Sequence changes in an antibody Fv modelled against Butyrivibrio ClpB

The target was the ATP-dependent Clp protease ATP-binding subunit ClpB from Butyrivibrio, possibly a single domain of it.

Target sequence: MLRFLKKVTQRELEDINEQLRLNASNNYRDATLDNLKELETKYRELSEKGRLNKEQSEHYGKMIDDYKAEFKGFTHKEQKAGW

Starting heavy (HC) and light (LC) variable domains, each numbered sequentially: VH: EVQLQESGPSLVKPSQTLSLTCSVTGDSITYAHWSWIRKFPGNKLEYMGYIQYFDITYYHPSLKSRISITRDTSKNQYYLQLNSVTTEDTATYYCARENKGYWGQGTSVTVSS VL: DIVLTQSPATLSVTPGDSVSLSCRASQSVDDDLHWYQQKSHESPRLLIKYADELMSGIPSRFSGSGSGTDFTLSINSVETEDFGMYFCQQDDGLLTTFGGGTKLEIK

The two are predicted to dock like this:
Amino acid sequence: MLRFLKKVTQRELEDINEQLRLNASNNYRDATLDNLKELETKYRELSEKGRLNKEQSEHYGKMIDDYKAEFKGFTHKEQKAGW
Amino acid sequence: EVQLQESGPSLVKPSQTLSLTCSVTGDSITYAHWSWIRKFPGNKLEYMGYIQYFDITYYHPSLKSRISITRDTSKNQYYLQLNSVTTEDTATYYCARENKGYWGQGTSVTVSS
Amino acid sequence: DIVLTQSPATLSVTPGDSVSLSCRASQSVDDDLHWYQQKSHESPRLLIKYADELMSGIPSRFSGSGSGTDFTLSINSVETEDFGMYFCQQDDGLLTTFGGGTKLEIK
């Protein structure tokens, strides 16, 4: 447990993920998509600065990828009846 | 389960570009780190670099001017290009997800006239 | 660059001996030090992650210790299949390097 938290998780990304899960559980679709964009932006920043080890990087990379698939129906374009 | 396999030429002339392909089966390459590592004659290993999610790359500083790592997630492949090779680039080249212990068989590349 | 210095370069032993292989880092790498075995004509095999975490499927006669700059791979009662090259690797952020290797050979 402790080594998993220390080696695999990252505080800034976990904070964004916690907010994302809260907004998603309440069906706050726009806020959830904003959290996903925030998660992606922070992930890129930390990766480029060398502040994610490979375990953290792969953990959150998979998380972001999974969220993109999960929330693809949240976009206004995909939810609107066709034009 | 997860398998990696290198492919490409075994002989390249000096000053040319070495191009290798790693084909991955058993998992998607989309979000993980995918590395190139080489072993020189004399059993010295060199970490060359990786590509990860969003095409973020890392290159060993000694290679940064002539290395490129790219990927094609639709083919589940990633690639090495090493420009302006010399005989000192003669090595066995491995693709790897080494932090999980997954390595290709290695492909021997000789740089010679 | 972080330099990993492995010693000895060659270690000649009889099966049944217990041995220790050294890896020293030029600056602290905390516990981000990993050990690989490579036999002739095979790809490297990950033995130990994070200095002391034995990988699944690796015999318990292998163990690792150390932190910071001084690391040891120990093999308790060497078996004939253990002969080959051993490499340490550090994985500190963007900088990844390997040690020069120790050859474990039969005496």
């Amino acid at each position: 447990m402790l080594r998993f938290l220390k080696k695999v998780t990252q505080r800034e990304l976990e904070d964004i993920n916690e907010q994302l899960r809260l907004n998603a559980s309440n069906n706050y679709r726009d806020a959830t998509l904003d959290n996903l964009k925030e998660l992606e932006t922070k992930y890129r920043e930390l990766s480029e600065k060398g502040r994610l080890n490979k375990e953290q990087s792969e953990h959150y990379g998979k998380m972001i990828d999974d969220y993109k698939a999960e929330f693809k129906g949240f976009t206004h374009k995909e939810q609107k009846a066709g034009w | 389960e997860v398998q990696l396999q290198e492919s490409g030429p075994s002989l390249v002339k000096p000053s040319q570009t070495l191009s290798l392909t790693c084909s991955v089966t058993g998992d998607s390459i989309t979000y993980a780190h995918w590395s190139w590592i080489r072993k020189f004659p004399g059993n010295k290993l060199e970490y060359m670099g990786y590509i990860q999610y969003f095409d973020i790359t890392y290159y060993h500083p000694s290679l940064k001017s002539r290395i490129s790592i790219t990927r094609d997630t639709s083919k589940n492949q990633y690639y090495l290009q090493l420009n302006s090779v010399t005989t000192e680039d003669t090595a066995t080249y491995y693709c790897a997800r080494e932090n999980k212990g997954y390595w290709g068989q290695g492909t021997s590349v000789t740089v010679s006239s | 660059d972080i330099v990993l210095t492995q010693s000895p370069a060659t270690l000649s032993v009889t099966p049944g001996d217990s041995v220790s292989l050294s890896c020293r880092a030029s600056q602290s790498v905390d516990d981000d030090l990993h050990w690989y075995q490579q036999k002739s004509h095979e790809s490297p095999r990950l033995l130990i992650k994070y200095a002391d975490e034995l990988m699944s499927g690796i015999p318990s006669r292998f163990s690792g210790s150390g932190s910071g700059t001084d690391f040891t791979l120990s093999i308790n009662s060497v078996e004939t299949e253990d002969f080959g090259m051993y490499f340490c690797q550090q994985d500190d952020g963007l900088l990844t390097t390997f040690g020069g290797g120790t050859k474990l050979e039969i005496k």

All structures and binding effects described here were predicted by a model, and experiments might show otherwise.

The first mutant changed HC histidine 33 to tyrosine, LC lysine 49 to asparagine and LC glycine 93 to histidine. It came out far behind the starting design, the initial parent sequence, in the prediction. HC His33 had rested against target Lys54 and Ser57, with a backbone hydrogen bond to Glu58, while LC Lys49 had paired with target Glu55. LC Gly93 had no steady contact. The mutant could not be placed reliably, so crowding by the tyrosine and loss of the charge pair were only possible explanations.

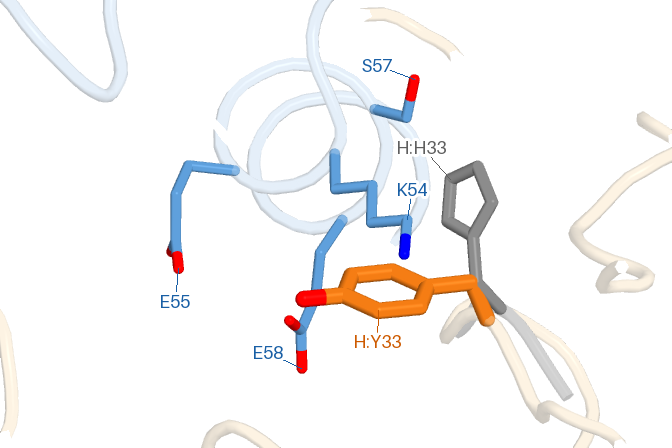
HC histidine 33 to tyrosine near target Lys54, Ser57 and Glu58, with the old side chain gray, the new one orange and target residues blue. Here and below, any dashes link polar atoms that lie close in one sampled model; only those that persist from model to model count as bonds in the text.

Changing HC alanine 32 to glycine and HC glutamine 52 to leucine was expected to give a much weaker binder. Gly32 only grazed target Glu58, which the alanine had lain against. Leu52 still touched target Tyr43 but could not reproduce the glutamine's hydrogen bonds to Tyr43 and Ser57. The salt bridge from LC Asp91 to target Lys54 also disappeared, suggesting that the disturbance spread beyond these loops.

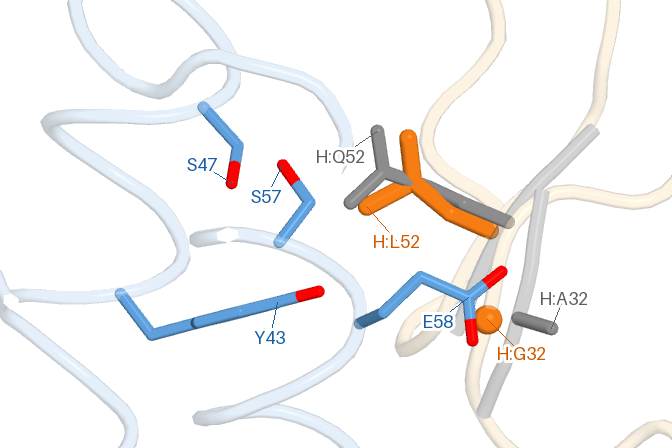
HC glutamine 52 to leucine and alanine 32 to glycine, with target Tyr43, Ser57 and Glu58.

HC phenylalanine 54 to glycine, HC isoleucine 56 to arginine and LC aspartate 52 to glycine were together predicted to be very harmful. HC Phe54 had covered target Glu40, Tyr43 and Arg44, HC Ile56 had also met Arg44, and LC Asp52 had formed a salt bridge with target Arg3. No dependable structure emerged. Removing a ring and a charge pair while bringing a positive charge near Arg44 could all have contributed.

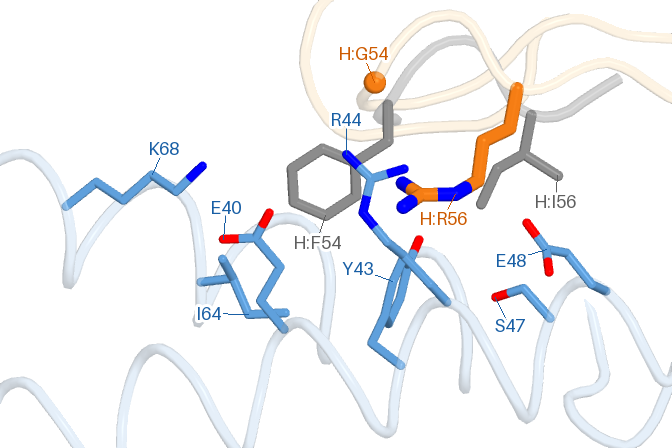
HC isoleucine 56 to arginine and phenylalanine 54 to glycine, overlaid on the earlier design's pose, with target Glu40, Tyr43 and Arg44.

A mutant with HC tyrosine 53 changed to glutamine and HC isoleucine 56 to alanine fell far behind in the prediction. HC Tyr53 had spanned target Tyr43, Gly61, Ile64 and Asp65 and hydrogen-bonded to Asp65. The new binding mode was uncertain, but both replacements offered less nonpolar surface, which may have left HC CDR2 too little to hold against the target helices.

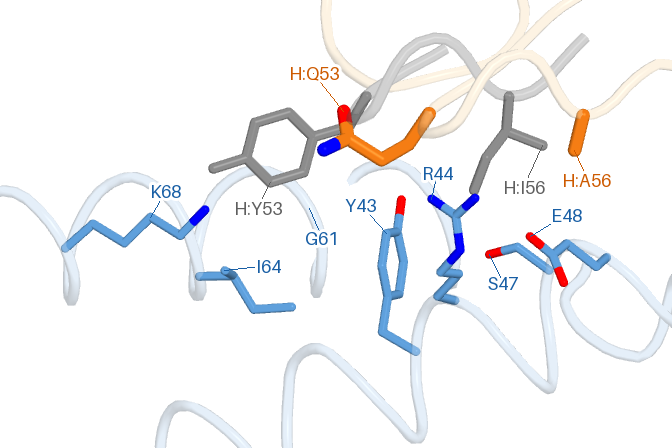
HC tyrosine 53 to glutamine and isoleucine 56 to alanine, with target Tyr43, Arg44, Gly61 and Ile64.

With HC tyrosine 31 changed to lysine and LC aspartate 31 to proline, a much weaker binder was expected. The lysine formed a salt bridge with target Asp65 but gave up the ring's contact with Gly61 and Lys62. The proline lost the aspartate's salt bridge to target Lys7 and only brushed Phe4 and Lys6. The new charge pair apparently did not repay these losses.

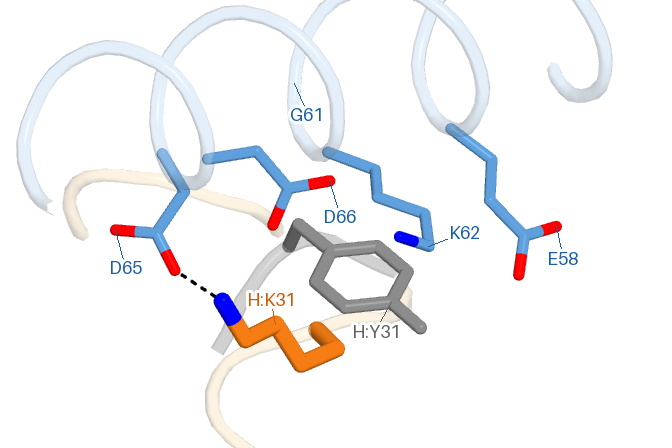
HC tyrosine 31 to lysine, with target Gly61, Lys62 and Asp65.

The prediction also put HC tyrosine 31 to glutamate, combined with HC serine 35 to alanine, far behind. Neither new residue held a steady contact, although the serine had only grazed target Lys54 to begin with. HC Tyr53 lost its hydrogen bond to target Asp65. Since both charges had now fared poorly at HC position 31, a ring seemed better suited to the exposed helix surface at target Gly61.

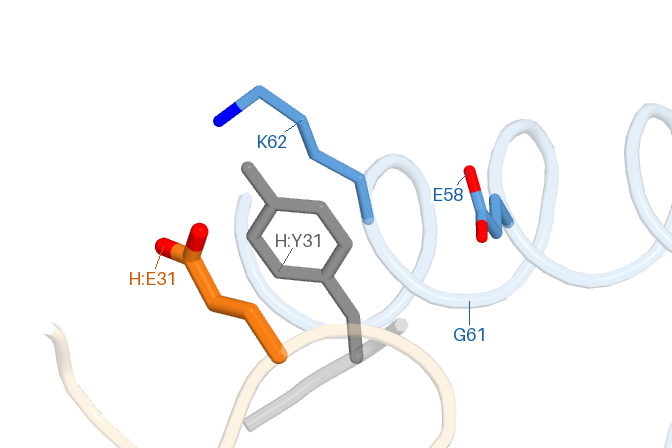
HC tyrosine 31 to glutamate, with target Glu58, Gly61 and Lys62.

HC alanine 32 to glycine with HC glutamine 52 to aspartate was predicted to be very harmful, and the complex could not be modelled with confidence. Aspartate is shorter than glutamine and lacks its side-chain hydrogen-bond donor, so it may have been unable to link target Tyr43 and Ser57. The glycine also removed the methyl group that had met target Glu58.

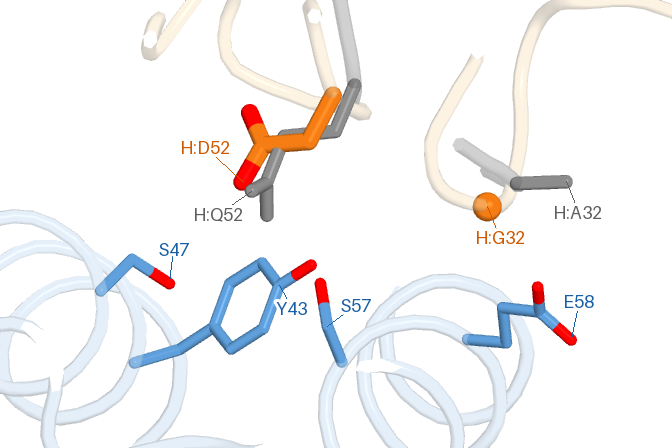
HC glutamine 52 to aspartate and alanine 32 to glycine, with target Tyr43, Ser57 and Glu58.

Changing HC glutamine 52 to asparagine and LC aspartate 92 to tyrosine left the mutant far behind in the prediction. The shorter amide hydrogen-bonded to target Ser47 and Ser57 but no longer to Tyr43. LC position 92 made no steady contact in either form, yet its neighbour Asp91 lost the salt bridge to target Lys54. Either loss might have accounted for the result.

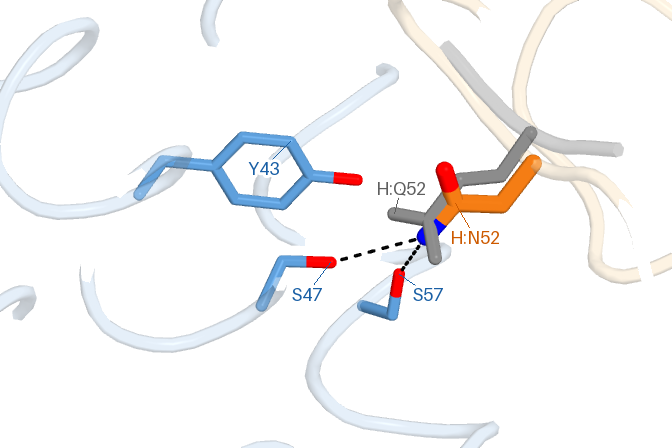
HC glutamine 52 to asparagine, with target Tyr43, Ser47 and Ser57.

HC tyrosine 53 to histidine, together with LC leucine 94 to threonine, came out ahead in the prediction. The smaller ring kept the contact with target Gly61 and the hydrogen bond to Asp65, while releasing Tyr43 and Ile64. LC Thr94 lay against target Gly50 as the leucine had. HC Tyr31 now reached target Glu58 and Asp65 and hydrogen-bonded to Asp65. This closer fit may have outweighed the hydrogen bonds lost from HC His33 to target Glu58 and from HC Tyr47 to target Lys54. Both changes entered the parent sequence.

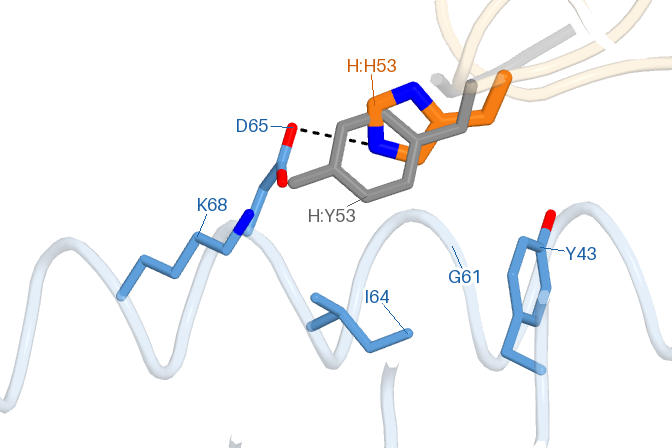
HC tyrosine 53 to histidine, with target Tyr43, Gly61, Ile64 and Asp65.

Relative to this new parent sequence, HC glutamine 52 to asparagine, HC glutamate 98 to aspartate and LC threonine 94 to proline were expected to give a much weaker binder. HC Gln52 had by then been hydrogen-bonding to target Tyr43 and Ser47, HC Glu98 pairing with target Lys54, and LC Thr94 touching target Gly50. No reliable pose was found. Reduced reach at HC position 52 or a proline-stiffened LC CDR3 might have been responsible.

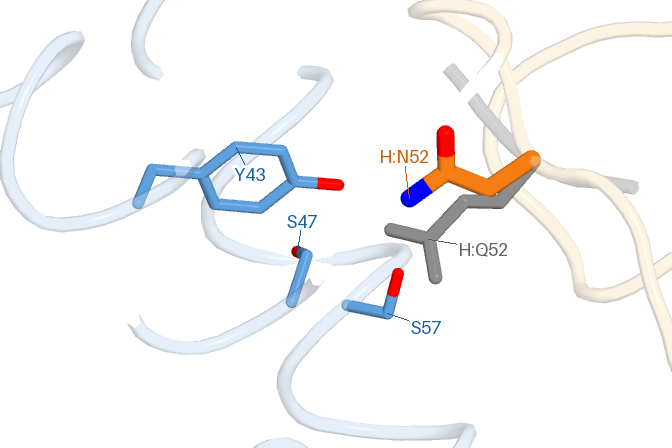
HC glutamine 52 to asparagine, with target Tyr43, Ser47 and Ser57.

The pairing of HC phenylalanine 54 to isoleucine with LC aspartate 31 to tyrosine was predicted to be very harmful. In the parent sequence, the phenylalanine covered target Glu40, Tyr43, Arg44 and Ile64, and the aspartate paired with both Arg3 and Lys7 of the target. The mutant's placement was uncertain, but a branched side chain probably could not replace the flat ring, and tyrosine carried no charge for the basic patch.

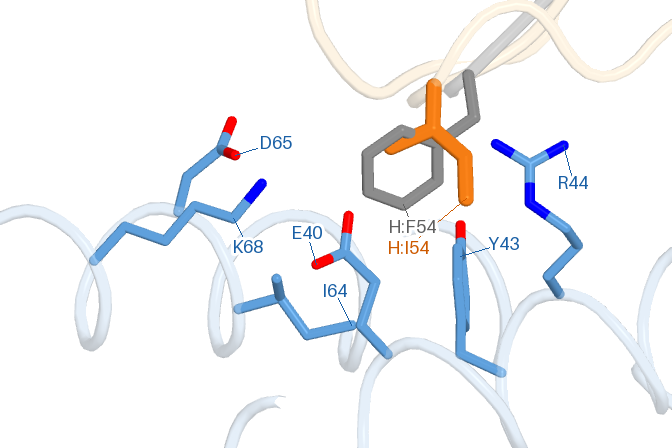
HC phenylalanine 54 to isoleucine, with target Glu40, Tyr43, Arg44 and Ile64.

A much weaker binder was likewise expected from HC tyrosine 31 to aspartate and HC phenylalanine 54 to aspartate, which gave no trustworthy structure. Two broadly contacting rings were replaced with short acids, plausibly costing buried surface and inviting repulsion from target Glu40, Glu58 and Asp65.

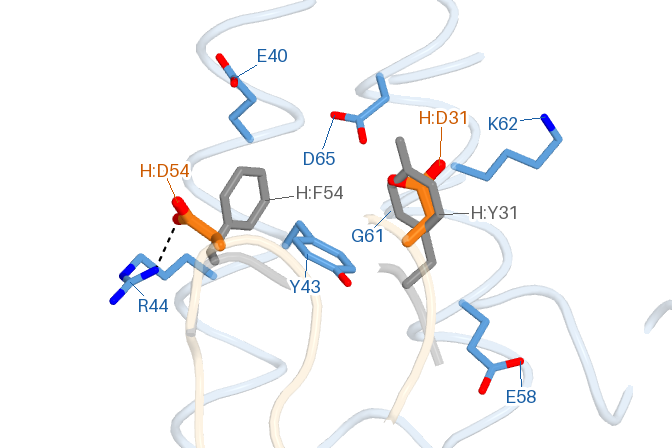
HC tyrosine 31 to aspartate and phenylalanine 54 to aspartate, with target Glu40, Tyr43, Arg44, Glu58, Gly61 and Asp65.

Three HC changes, alanine 32 to glycine, glutamine 52 to aspartate and glutamate 98 to aspartate, together came out far behind in the prediction. Asp98 preserved the salt bridge to target Lys54, and position 32 only skimmed target Glu58 before and after. Asp52, however, lost the hydrogen bonds to target Tyr43 and Ser47 and held no steady contact, making it the likeliest cause. HC His33 also shifted its hydrogen bonding from target Ser57 to Glu58.

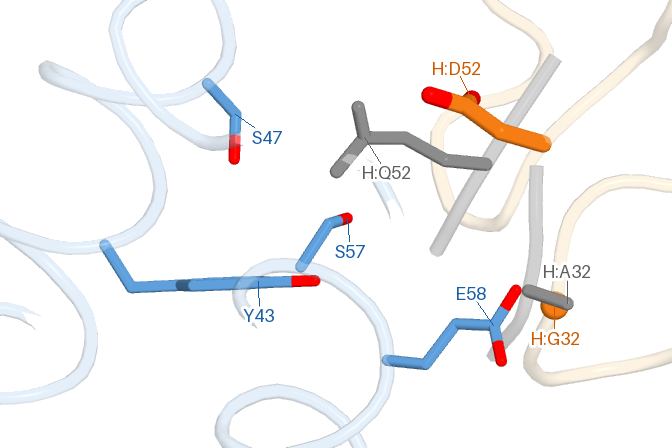
HC glutamine 52 to aspartate and alanine 32 to glycine, with target Tyr43, Ser47, Ser57 and Glu58.

HC threonine 30 to leucine with LC aspartate 91 to threonine was predicted to be harmful, though less severely. HC position 30 had no steady contact either way. LC Thr91 only grazed target Lys54, where the aspartate had formed a salt bridge, and LC Thr96 lost its hydrogen bond to that lysine. HC Tyr47 regained one, but a neutral partner apparently could not substitute for the charge.

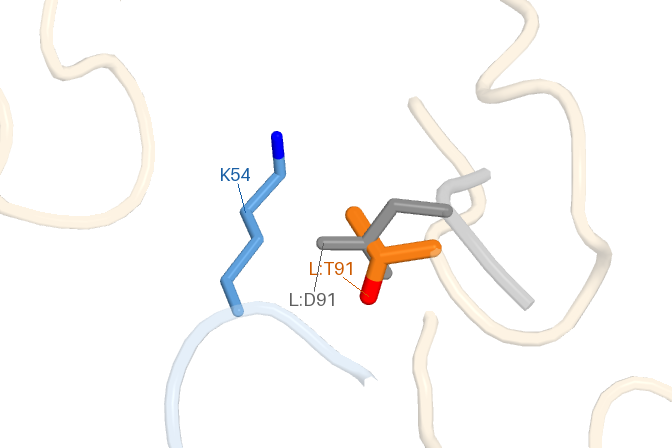
LC aspartate 91 to threonine, with target Lys54.

Changing HC phenylalanine 54 to aspartate, HC isoleucine 56 to leucine and LC aspartate 31 to leucine was expected to give a much weaker binder. HC Asp54 formed a salt bridge with target Arg44 but abandoned Glu40, Tyr43 and Ile64. HC Leu56 kept target Arg44 and Glu48 while losing Ser47. LC Leu31 merely leaned on target Arg3, without the salt bridges to Arg3 and Lys7. Both sites seemed to prefer their original chemistry, aromatic at HC 54 and acidic at LC 31.

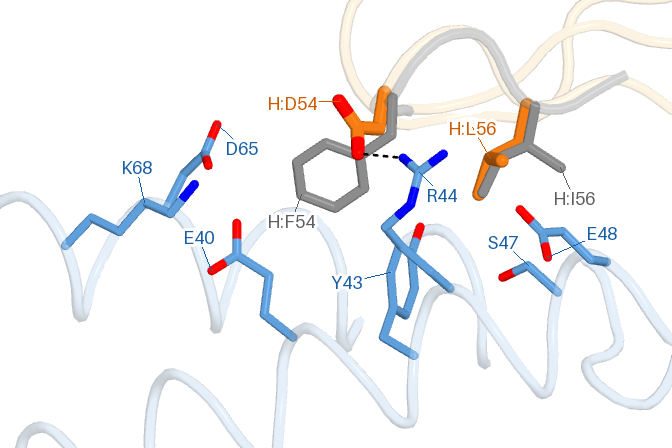
HC phenylalanine 54 to aspartate and isoleucine 56 to leucine, with target Glu40, Tyr43, Arg44, Ser47 and Glu48.

HC glutamate 98 to aspartate, LC threonine 94 to glutamine and LC threonine 96 to aspartate were jointly predicted to be helpful. HC Asp98 retained the salt bridge to target Lys54, and LC Asp96 turned a hydrogen bond to that lysine into another salt bridge. LC Gln94 exchanged contact with target Gly50 for a hydrogen bond to the backbone of target Lys49. The added charge and the longer polar side chain could each have helped. All three changes were carried into the parent sequence.

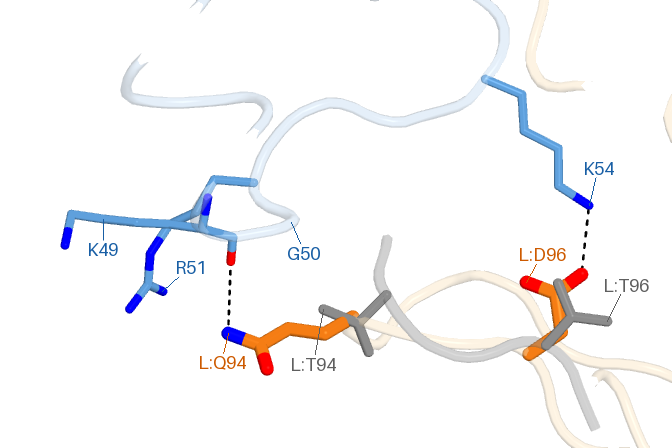
LC threonine 94 to glutamine and threonine 96 to aspartate, with target Lys49, Gly50 and Lys54.

Against that parent sequence, HC glutamine 52 to aspartate, HC tyrosine 58 to alanine and LC glycine 93 to glutamate fell far behind in the prediction. HC Asp52 made only glancing contact in place of the hydrogen bonds to target Tyr43 and Ser47, and HC Ala58 lost the tyrosine's contact with target Gly50. LC Glu93 found no partner, while LC Gln94 lost its bond to the target Lys49 backbone. The hold on this helix end and loop had probably loosened.

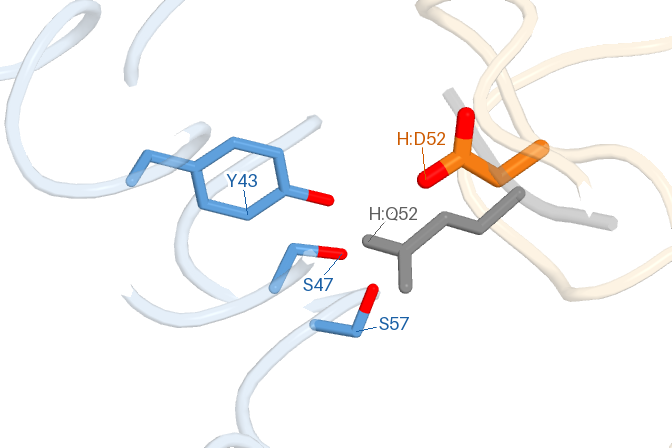
HC glutamine 52 to aspartate, with target Tyr43, Ser47 and Ser57.

HC tyrosine 31 to asparagine with LC aspartate 96 to phenylalanine was predicted to be very harmful. The asparagine only brushed target Glu58, whereas the tyrosine had extended across Glu58, Gly61, Lys62 and Asp65. The phenylalanine lay against target Lys54 but could not pair with its charge. Hydrogen bonds from HC His33, Gln52 and His53 were also lost, consistent with a wider loosening.

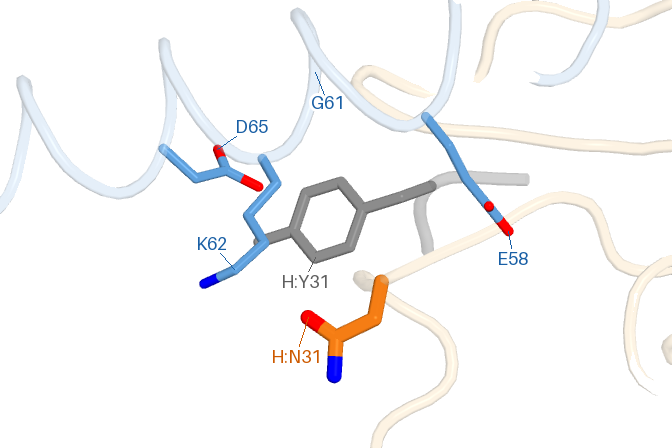
HC tyrosine 31 to asparagine, with target Glu58, Gly61, Lys62 and Asp65.

The best design overall carried HC His53 and Asp98 with LC Gln94 and Asp96. Its interface was modelled with confidence, and it was expected to be a much stronger binder than the starting design.

Final sequence: VH: EVQLQESGPSLVKPSQTLSLTCSVTGDSITYAHWSWIRKFPGNKLEYMGYIQHFDITYYHPSLKSRISITRDTSKNQYYLQLNSVTTEDTATYYCARDNKGYWGQGTSVTVSS VL: DIVLTQSPATLSVTPGDSVSLSCRASQSVDDDLHWYQQKSHESPRLLIKYADELMSGIPSRFSGSGSGTDFTLSINSVETEDFGMYFCQQDDGQLDTFGGGTKLEIK

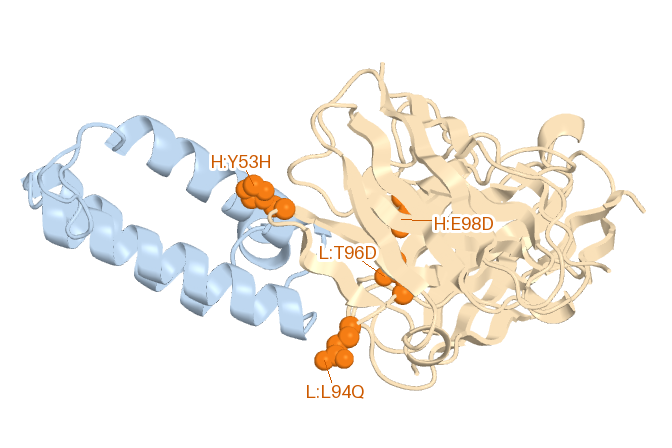
The final complex, with the target pale blue, the binder pale orange and side chains differing from the start as orange spheres.

Every mutant combined changes, so preferences at single positions remained inferences. The predictions favored acidic side chains around target Lys54, at HC 98, LC 91 and LC 96, and facing target Arg3 and Lys7, at LC 31, 32, 52 and 53. HC Arg97 supplied the opposite charge for target Glu58. Along the target helices they favored rings: HC Tyr31 and His53 over Gly61, both hydrogen-bonding to Asp65, and HC Phe54 over Tyr43, Arg44 and Ile64, with HC Ile56 alongside. Glutamine suited HC 52, reaching target Tyr43 and Ser47, and LC 94, reaching the target Lys49 backbone. The predictions argued against shortening HC Gln52 or making it nonpolar, neutralizing the acids that met the target's basic residues, or trading the rings at HC 31 and 54 for nonaromatic side chains, even when a new salt bridge resulted.